The starting design was an antibody Fv modelled against a bacterial 4a-hydroxytetrahydrobiopterin dehydratase, with VH lying mainly on the target's strands and VL reaching from a strand to a helix.

Target: MATPDKDALRSFLMSDSVWELDAQDNTLVRTFVFRTYKEGVTFANKVTEIAEEQNHHPQIIIDWGSVTIKTTTHDEGNTITDKDVQIAQAIDAL

Starting design: VH: QVQLVQSGAEVKKPGSSVKVSCKASGGTFNRNIIIWVRQAPGQGLEWMGRIYPVNGNTNYAQKFQGRVTITADKSTTTAYMELSSLRSEDTAVYYCARGDQGRPPSTAYDWGQGTLVTVSS VL: DIQMTQSPSTLSASVGDRVTITCRASQSILGLVAWYQQKPGKAPKLLIYKDKTLQSGVPSRFSGSGSGTEFTLTISSLQPDDFATYYCQQSLFTPSTFGQGTKLEIK

In silico complex, binder last:
Amino acid sequence: MATPDKDALRSFLMSDSVWELDAQDNTLVRTFVFRTYKEGVTFANKVTEIAEEQNHHPQIIIDWGSVTIKTTTHDEGNTITDKDVQIAQAIDAL
Amino acid sequence: QVQLVQSGAEVKKPGSSVKVSCKASGGTFNRNIIIWVRQAPGQGLEWMGRIYPVNGNTNYAQKFQGRVTITADKSTTTAYMELSSLRSEDTAVYYCARGDQGRPPSTAYDWGQGTLVTVSS
Amino acid sequence: DIQMTQSPSTLSASVGDRVTITCRASQSILGLVAWYQQKPGKAPKLLIYKDKTLQSGVPSRFSGSGSGTEFTLTISSLQPDDFATYYCQQSLFTPSTFGQGTKLEIK
């Protein structure tokens, strides 16, 4: 696994965050759980607004009762950068 | 207050399969993460895998990939762990445990009582 | 999978002692280490998660620290109820992994 930006990522992981790392694709990942499918879609729409504002676009996986967000920086060789931490922080604030 | 109650002890032959159940009560099963951990006699804890009951998504430890299947039945608030192609080395106490949305998803804060599975010829 | 190696394997101590148990990761994990206590015949009990966050109901004599590859659990003043086996767990990467355990025995 490529070495991420340790300082920013460590600070984020030690905060109130519950994101984890998927070592196979080098992504920062969180699954948000909802009572209904529509609540998940509403959440996903809010994530797209953040993605457009920051010009950084995570993978958004909508399942019944959950939304999984996966973020990495592809043009940095699929490494986790400050952009990934920034969008994860904004998504947690929703 | 959530409780996890597991199925009873089993004696199995090599080559067979075992399916251990984990009934959750008094809680919000769909918001939980169910984690399976085993402990061979006199040995340490071994993380096997986890499931999000809400959508059925699983992650397995590589050692068990291909032999373990973790499932959840939301209507009965019960999770299951099935381990196939049993060997004597699979003799262990199998625990289910619960994670939630306020902790890292693989961290277990409530534990079932454990199920002894003995594999012998 | 990331290996977690605990030291010592067995620790003998007296009531009132300060004890430290170390867990070392096979590679840098940036954190998210949990600690569990297990008594004979019982399921484990969560003590600490996210390196240093104390689980509700756990006495303040328990503390955690560490970063990178080395993480510690400290008991500041050992009580009779603390004689047990302790396990660390890394929860950053999936799949998660446990250390092999440290048995804390009465001296």
């Amino acid at each position: 696994m490529a070495t991420p930006d340790k300082d920013a990522l460590r600070s984020f992981l030690m905060s109130d965050s519950v994101w984890e790392l998927d070592a196979q694709d080098n992504t920062l990942v969180r699954t948000f759980v909802f009572r209904t499918y529509k609540e998940g879609v509403t959440f996903a729409n809010k994530v797209t607004e953040i993605a457009e504002e920051q010009n950084h676009h995570p993978q958004i996986i909508i399942d019944w009762g959950s939304v999984t967000i996966k973020t990495t920086t592809h043009d940095e060789g699929n490494t986790i950068t400050d952009k990934d931490v920034q969008i994860a922080q904004a998504i947690d604030a929703l | 207050q959530v409780q996890l109650v597991q199925s009873g002890a089993e004696v199995k032959k090599p080559g067979s399969s075992v399916k251990v159940s984990c009934k959750a009560s008094g809680g919000t099963f769909n918001r939980n993460i169910i984690i399976w951990v085993r402990q061979a006699p006199g040995q340490g804890l071994e993380w096997m895998g986890r499931i999000y009951p809400v959508n059925g998504n699983t992650n397995y430890a590589q050692k068990f990939q291909g032999r373990v299947t973790i499932t959840a039945d939301k209507s009965t608030t019960t999770a299951y762990m099935e381990l196939s192609s049993l060997r004597s080395e699979d003799t262990a106490v199998y625990y289910c445990a619960r994670g939630d949305q306020g902790r890292p998803p693989s961290t277990a804060y409530d534990w079932g009582q454990g199920t002894l599975v003995t594999v012998s010829s | 999978d990331i290996q977690m190696t605990q030291s010592p394997s067995t620790l003998s101590a007296s009531v009132g002692d300060r004890v430290t148990i170390t867990c070392r990761a096979s590679q840098s994990i940036l954190g998210l280490v949990a600690w569990y206590q297990q008594k004979p015949g019982k399921a484990p009990k969560l003590l600490i998660y996210k390196d240093k966050t104390l689980q509700s109901g756990v006495p303040s004599r328990f503390s955690g620290s560490g970063s990178g590859t080395e993480f510690t659990l400290t008991i500041s003043s050992l009580q009779p109820d603390d004689f047990a086996t302790y396990y660390c767990q890394q929860s950053l990467f999936t799949p998660s992994t446990f250390g092999q355990g440290t048995k804390l025995e009465i001296k």

Numbering runs sequentially along each chain; binder residues are marked VH or VL, and unmarked ones are the target's. All structures and binding effects here were computed, not measured.

VH Arg50 formed a salt bridge with Glu20, while VH Val54 rested on Val33, Trp64 and Gly65. VL Leu92 and VL Thr94 paired backbone to backbone with Leu21, and VL Leu30 lay along the helix.

The first mutant had aspartate in place of VH Arg103, which grazed Val18, and tyrosine in place of VL Leu30, which touched Lys6, Leu9 and Leu13. With these swaps, predicted binding appeared greatly diminished, and both were dropped. The tyrosine met Leu9, Arg10 and Leu13 but lacked the leucine's backbone hydrogen bond to Arg10. Either its bulk or the charge reversal in VH could have been responsible.

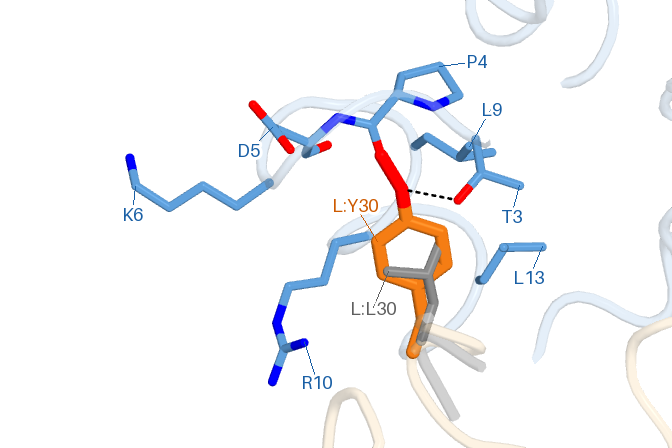
Tyrosine (orange) in place of VL Leu30 (gray), with target residues including Leu9, Arg10 and Leu13 in blue. These views use one predicted model apiece and draw its polar contacts as dashes; the text follows the consensus of the predictions, so the two can differ.

Next came phenylalanine alone in place of VL Leu30, on the same helix. The computed effect was unfavorable for binding, so leucine stayed. The ring touched Lys6 and Arg10 but left Leu9 and Leu13, and VL Gly66 lost its backbone bond to Arg10. In this setting the rigid ring apparently fitted the hydrophobic patch less well.

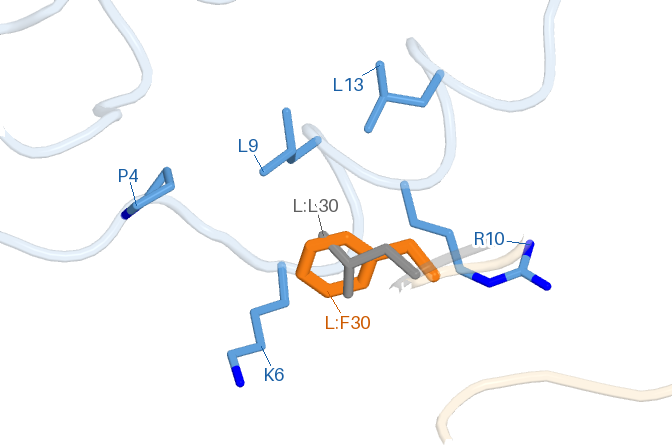
Phenylalanine in place of VL Leu30, with Lys6, Leu9, Arg10 and Leu13.

Another mutant put leucine in place of VH Gln101, which lay on Val33, and isoleucine in place of VL Thr94, the backbone partner of Leu21. Per the model, the pair probably boosted affinity, and this became the working design. The leucine kept Val33, while the isoleucine kept Leu21, leaned on Glu20 and added a backbone bond to Ala23. VH Ser106 also gained a hydrogen bond to Glu20. Extra nonpolar surface and longer backbone pairing may have helped, though neither swap was tried alone.

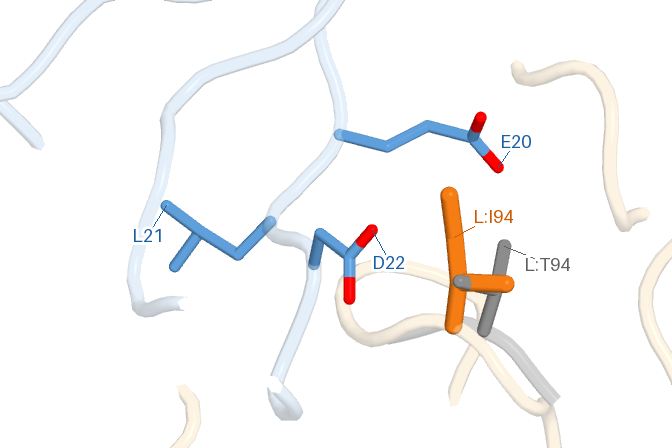
Isoleucine in place of VL Thr94, with Glu20, Leu21 and Asp22.

Serine then went in place of VL Gly31, which skimmed Arg10. This variant's predicted grip was no tighter or looser than before, and glycine remained. The serine reached Met14, but VL Lys50 left that residue and VL Asp51 lost a salt bridge to Arg10, suggesting an even trade.

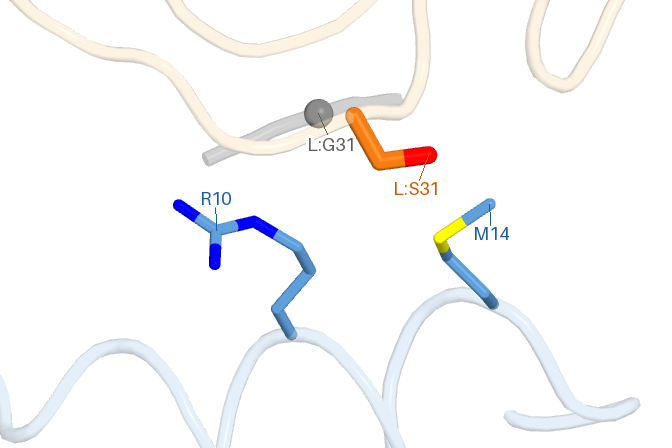
Serine in place of VL Gly31, with Arg10 and Met14.

The binder was next altered by tyrosine in place of VH Pro104, which brushed Val18, and glutamate in place of VH Ser106, which hydrogen-bonded to Glu20. Its modelled grip was thereby loosened, and neither swap was kept. The tyrosine found only glancing contacts, while the glutamate sat close to the likewise negative Glu20. Repulsion was a plausible cause, although the tyrosine may have contributed.

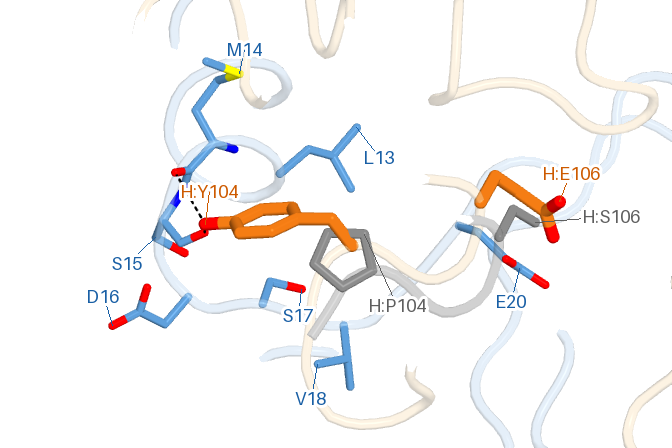
Tyrosine in place of VH Pro104 and glutamate in place of VH Ser106, with Leu13 through Val18 and Glu20.

Isoleucine was tried in place of VH Val54, which by then touched Val33 and Gly65. In its presence, predicted binding appeared unaffected, and valine stayed. The larger side chain kept Gly65 and exchanged Val33 for Trp64, seemingly shifting the contact without improving it.

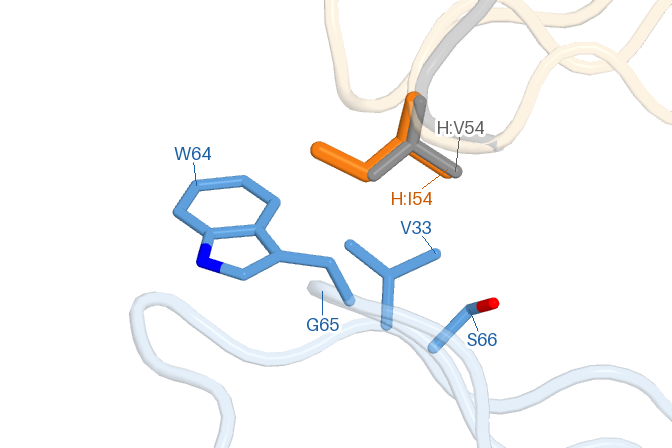
Isoleucine in place of VH Val54, with Val33, Trp64, Gly65 and Ser66.

Asparagine followed in place of VL Ser91, which scarcely reached Glu20. The computed effect was neutral for binding, and the swap was set aside. VL Ile94 picked up Asp22, but the asparagine itself stayed marginal, probably too distant to use its amide on the target.

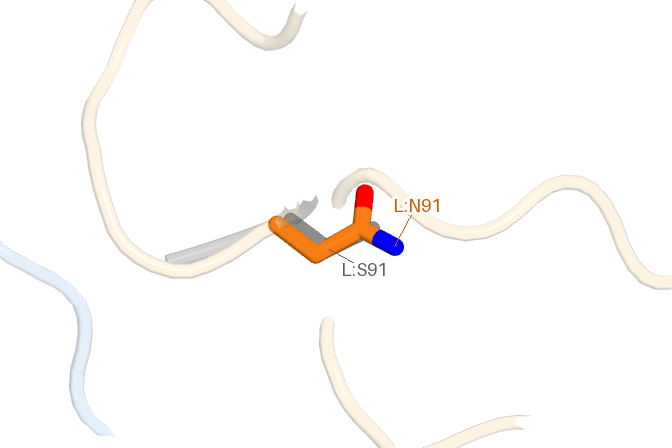
Asparagine in place of VL Ser91, with no target residue near enough to show.

Threonine was also tried in place of VL Ser91, at the same fringe of Glu20. According to the model it probably raised affinity, and it joined the working design. The contacts did not explain this: threonine hardly met Glu20 either, and VL Ile94 lost its backbone bond to Ala23.

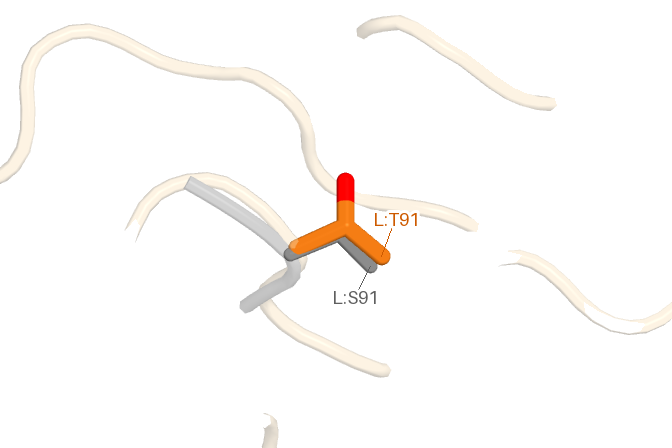
Threonine in place of VL Ser91, with no target residue close enough to draw.

The next mutant had lysine in place of VH Ser106, now only grazing Glu20, and aspartate in place of VL Phe93, which covered Leu21 and Ala23. Its predicted grip was about that of the working design, which stood. The lysine made a salt bridge with Glu20 and bonded to the Leu21 backbone; the aspartate bonded to the Ala23 backbone but gave up Leu21. With VH Asn55 also losing Ser66, gains and losses may have cancelled.

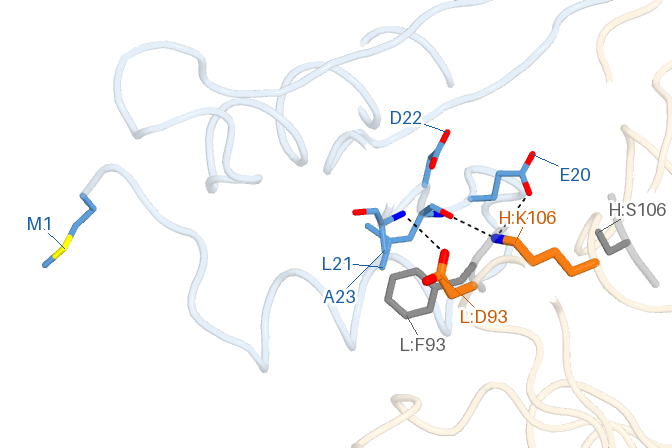
Aspartate in place of VL Phe93 and lysine in place of VH Ser106, with Met1 and Glu20 through Ala23.

The binder then received isoleucine in place of VH Tyr52, which rested on Thr31, and phenylalanine in place of VL Leu30, then against Lys6 and Leu9. Its modelled grip was thereby tightened, and both swaps were carried forward. The isoleucine barely reached Thr31, whereas the ring spread across Thr3, Pro4, Leu9, Arg10, Leu13 and Met14. New hydrogen bonds joined VH Asn59 to Asp22 and the VH Tyr60 backbone to Gln24. Since this phenylalanine had fared worse alone, the smaller VH residue or the swaps adopted since may have let the Fv settle differently.

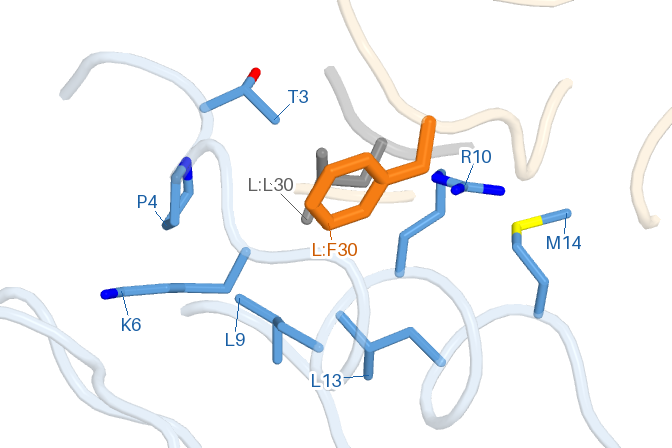
Phenylalanine in place of VL Leu30, with Thr3, Pro4, Leu9, Arg10, Leu13 and Met14.

Serine went in place of VH Leu101, which now lay on Thr31. With it, predicted binding appeared sharply diminished, so leucine was retained. The serine only skimmed Val18, Thr31 and Val33, and hydrogen bonds from VH Asn59 to Asp22 and from VL Gln27 to Thr3 disappeared. This strand surface probably needed a larger, nonpolar cover.

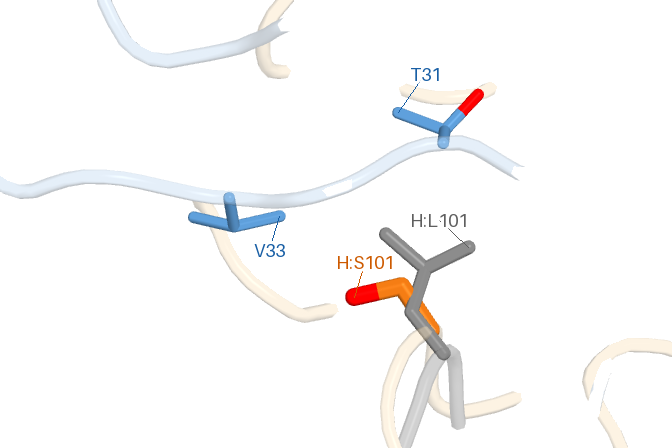
Serine in place of VH Leu101, with Thr31 and Val33.

Tryptophan was put in place of VL Phe93, by then touching Met1, Thr3, Leu21 and Ala23. The effect on binding was computed to be neutral, and phenylalanine stayed. The indole kept those neighbors, reached Asp22 and hydrogen-bonded to Thr3, but contacts lost elsewhere with Asp22 and Gln24 perhaps offset this.

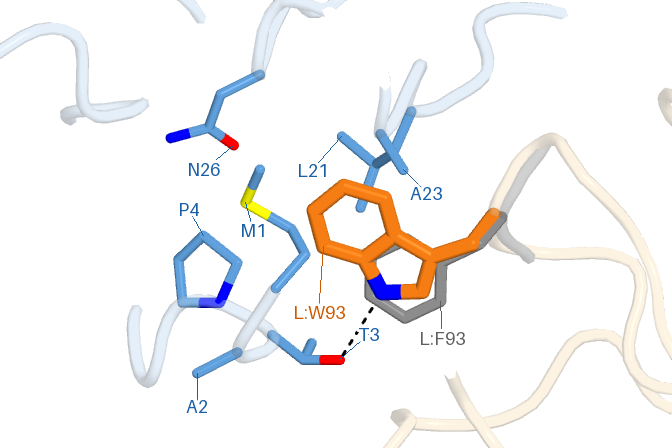
Tryptophan in place of VL Phe93, with Met1, Thr3, Leu21 and Ala23.

Another mutant combined isoleucine in place of VH Leu101, on Thr31, with aspartate in place of VL Phe93, between the target's N-terminus and Leu21. Per the model, the pair probably did not alter affinity, and it was not adopted. The isoleucine covered Thr31 and Val33, while the aspartate held only Ala23. Either both swaps were tolerated or one compensated for the other.

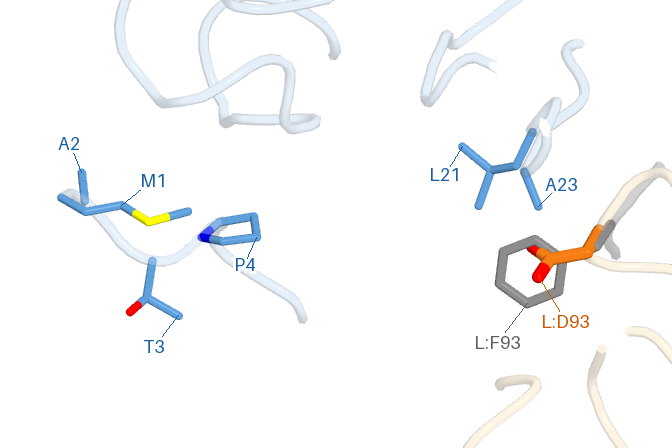
Aspartate in place of VL Phe93, with Met1, Thr3, Leu21 and Ala23.

Glutamine in place of VH Asn57, which brushed Thr68, came with methionine in place of VL Leu32, which grazed Leu13 and Met14. This variant's expected grip was much as before, leaving the working design unchanged. The glutamine hydrogen-bonded to Thr68 and the methionine settled on Met14, gains possibly balanced by contacts lost at Asp22 and Thr3.

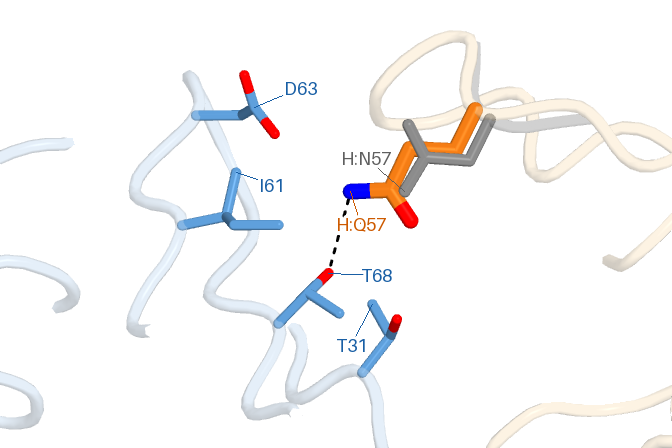
Glutamine in place of VH Asn57, with Thr31, Ile61, Asp63 and Thr68.

The binder was also given methionine in place of VH Arg103, at the edge of Val18. Its predicted grip stayed as it was, and arginine was kept. The methionine was equally peripheral, suggesting that the positive charge there mattered little.

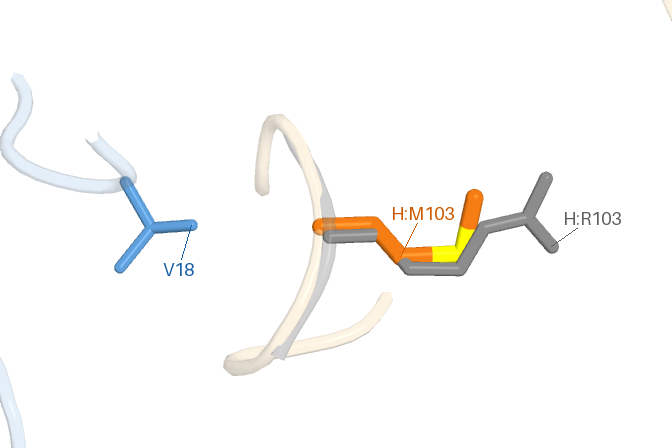
Methionine in place of VH Arg103, with Val18.

The best design overall carried VH Ile52, VH Leu101, VL Phe30, VL Thr91 and VL Ile94. It was predicted to bind far better than the start, and its interface was modelled with confidence.

Final design: VH: QVQLVQSGAEVKKPGSSVKVSCKASGGTFNRNIIIWVRQAPGQGLEWMGRIIPVNGNTNYAQKFQGRVTITADKSTTTAYMELSSLRSEDTAVYYCARGDLGRPPSTAYDWGQGTLVTVSS VL: DIQMTQSPSTLSASVGDRVTITCRASQSIFGLVAWYQQKPGKAPKLLIYKDKTLQSGVPSRFSGSGSGTEFTLTISSLQPDDFATYYCQQTLFIPSTFGQGTKLEIK

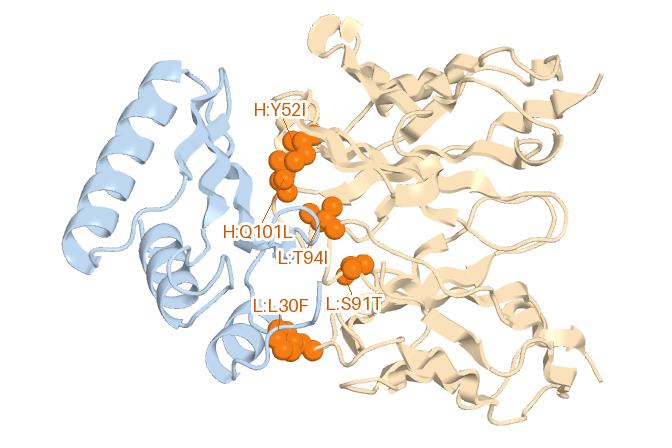
The final complex, with the target pale blue, the binder pale orange and side chains that differ from the start as orange spheres.

On this target, the predictions favored backbone pairing of VL Leu92 and VL Ile94 along Leu21 to Ala23, with positive or hydrogen-bonding partners for Glu20 at VH Arg50 and VH Ser106. They favored a sizeable aliphatic side chain at VH 101 over Thr31, and a hydrophobic one at VL 30 against the helix, where phenylalanine succeeded only alongside VH Ile52 and the earlier swaps. Threonine was preferred at VL 91 for no evident reason, and VH Asn55 and VH Asn59 supplied polar contacts. The predictions argued against serine at VH 101 and, less certainly because these swaps came in pairs, against acidic residues at VH 103 or VH 106 and tyrosine at VL 30 or VH 104. New contacts generally brought no predicted gain when comparable ones were lost elsewhere.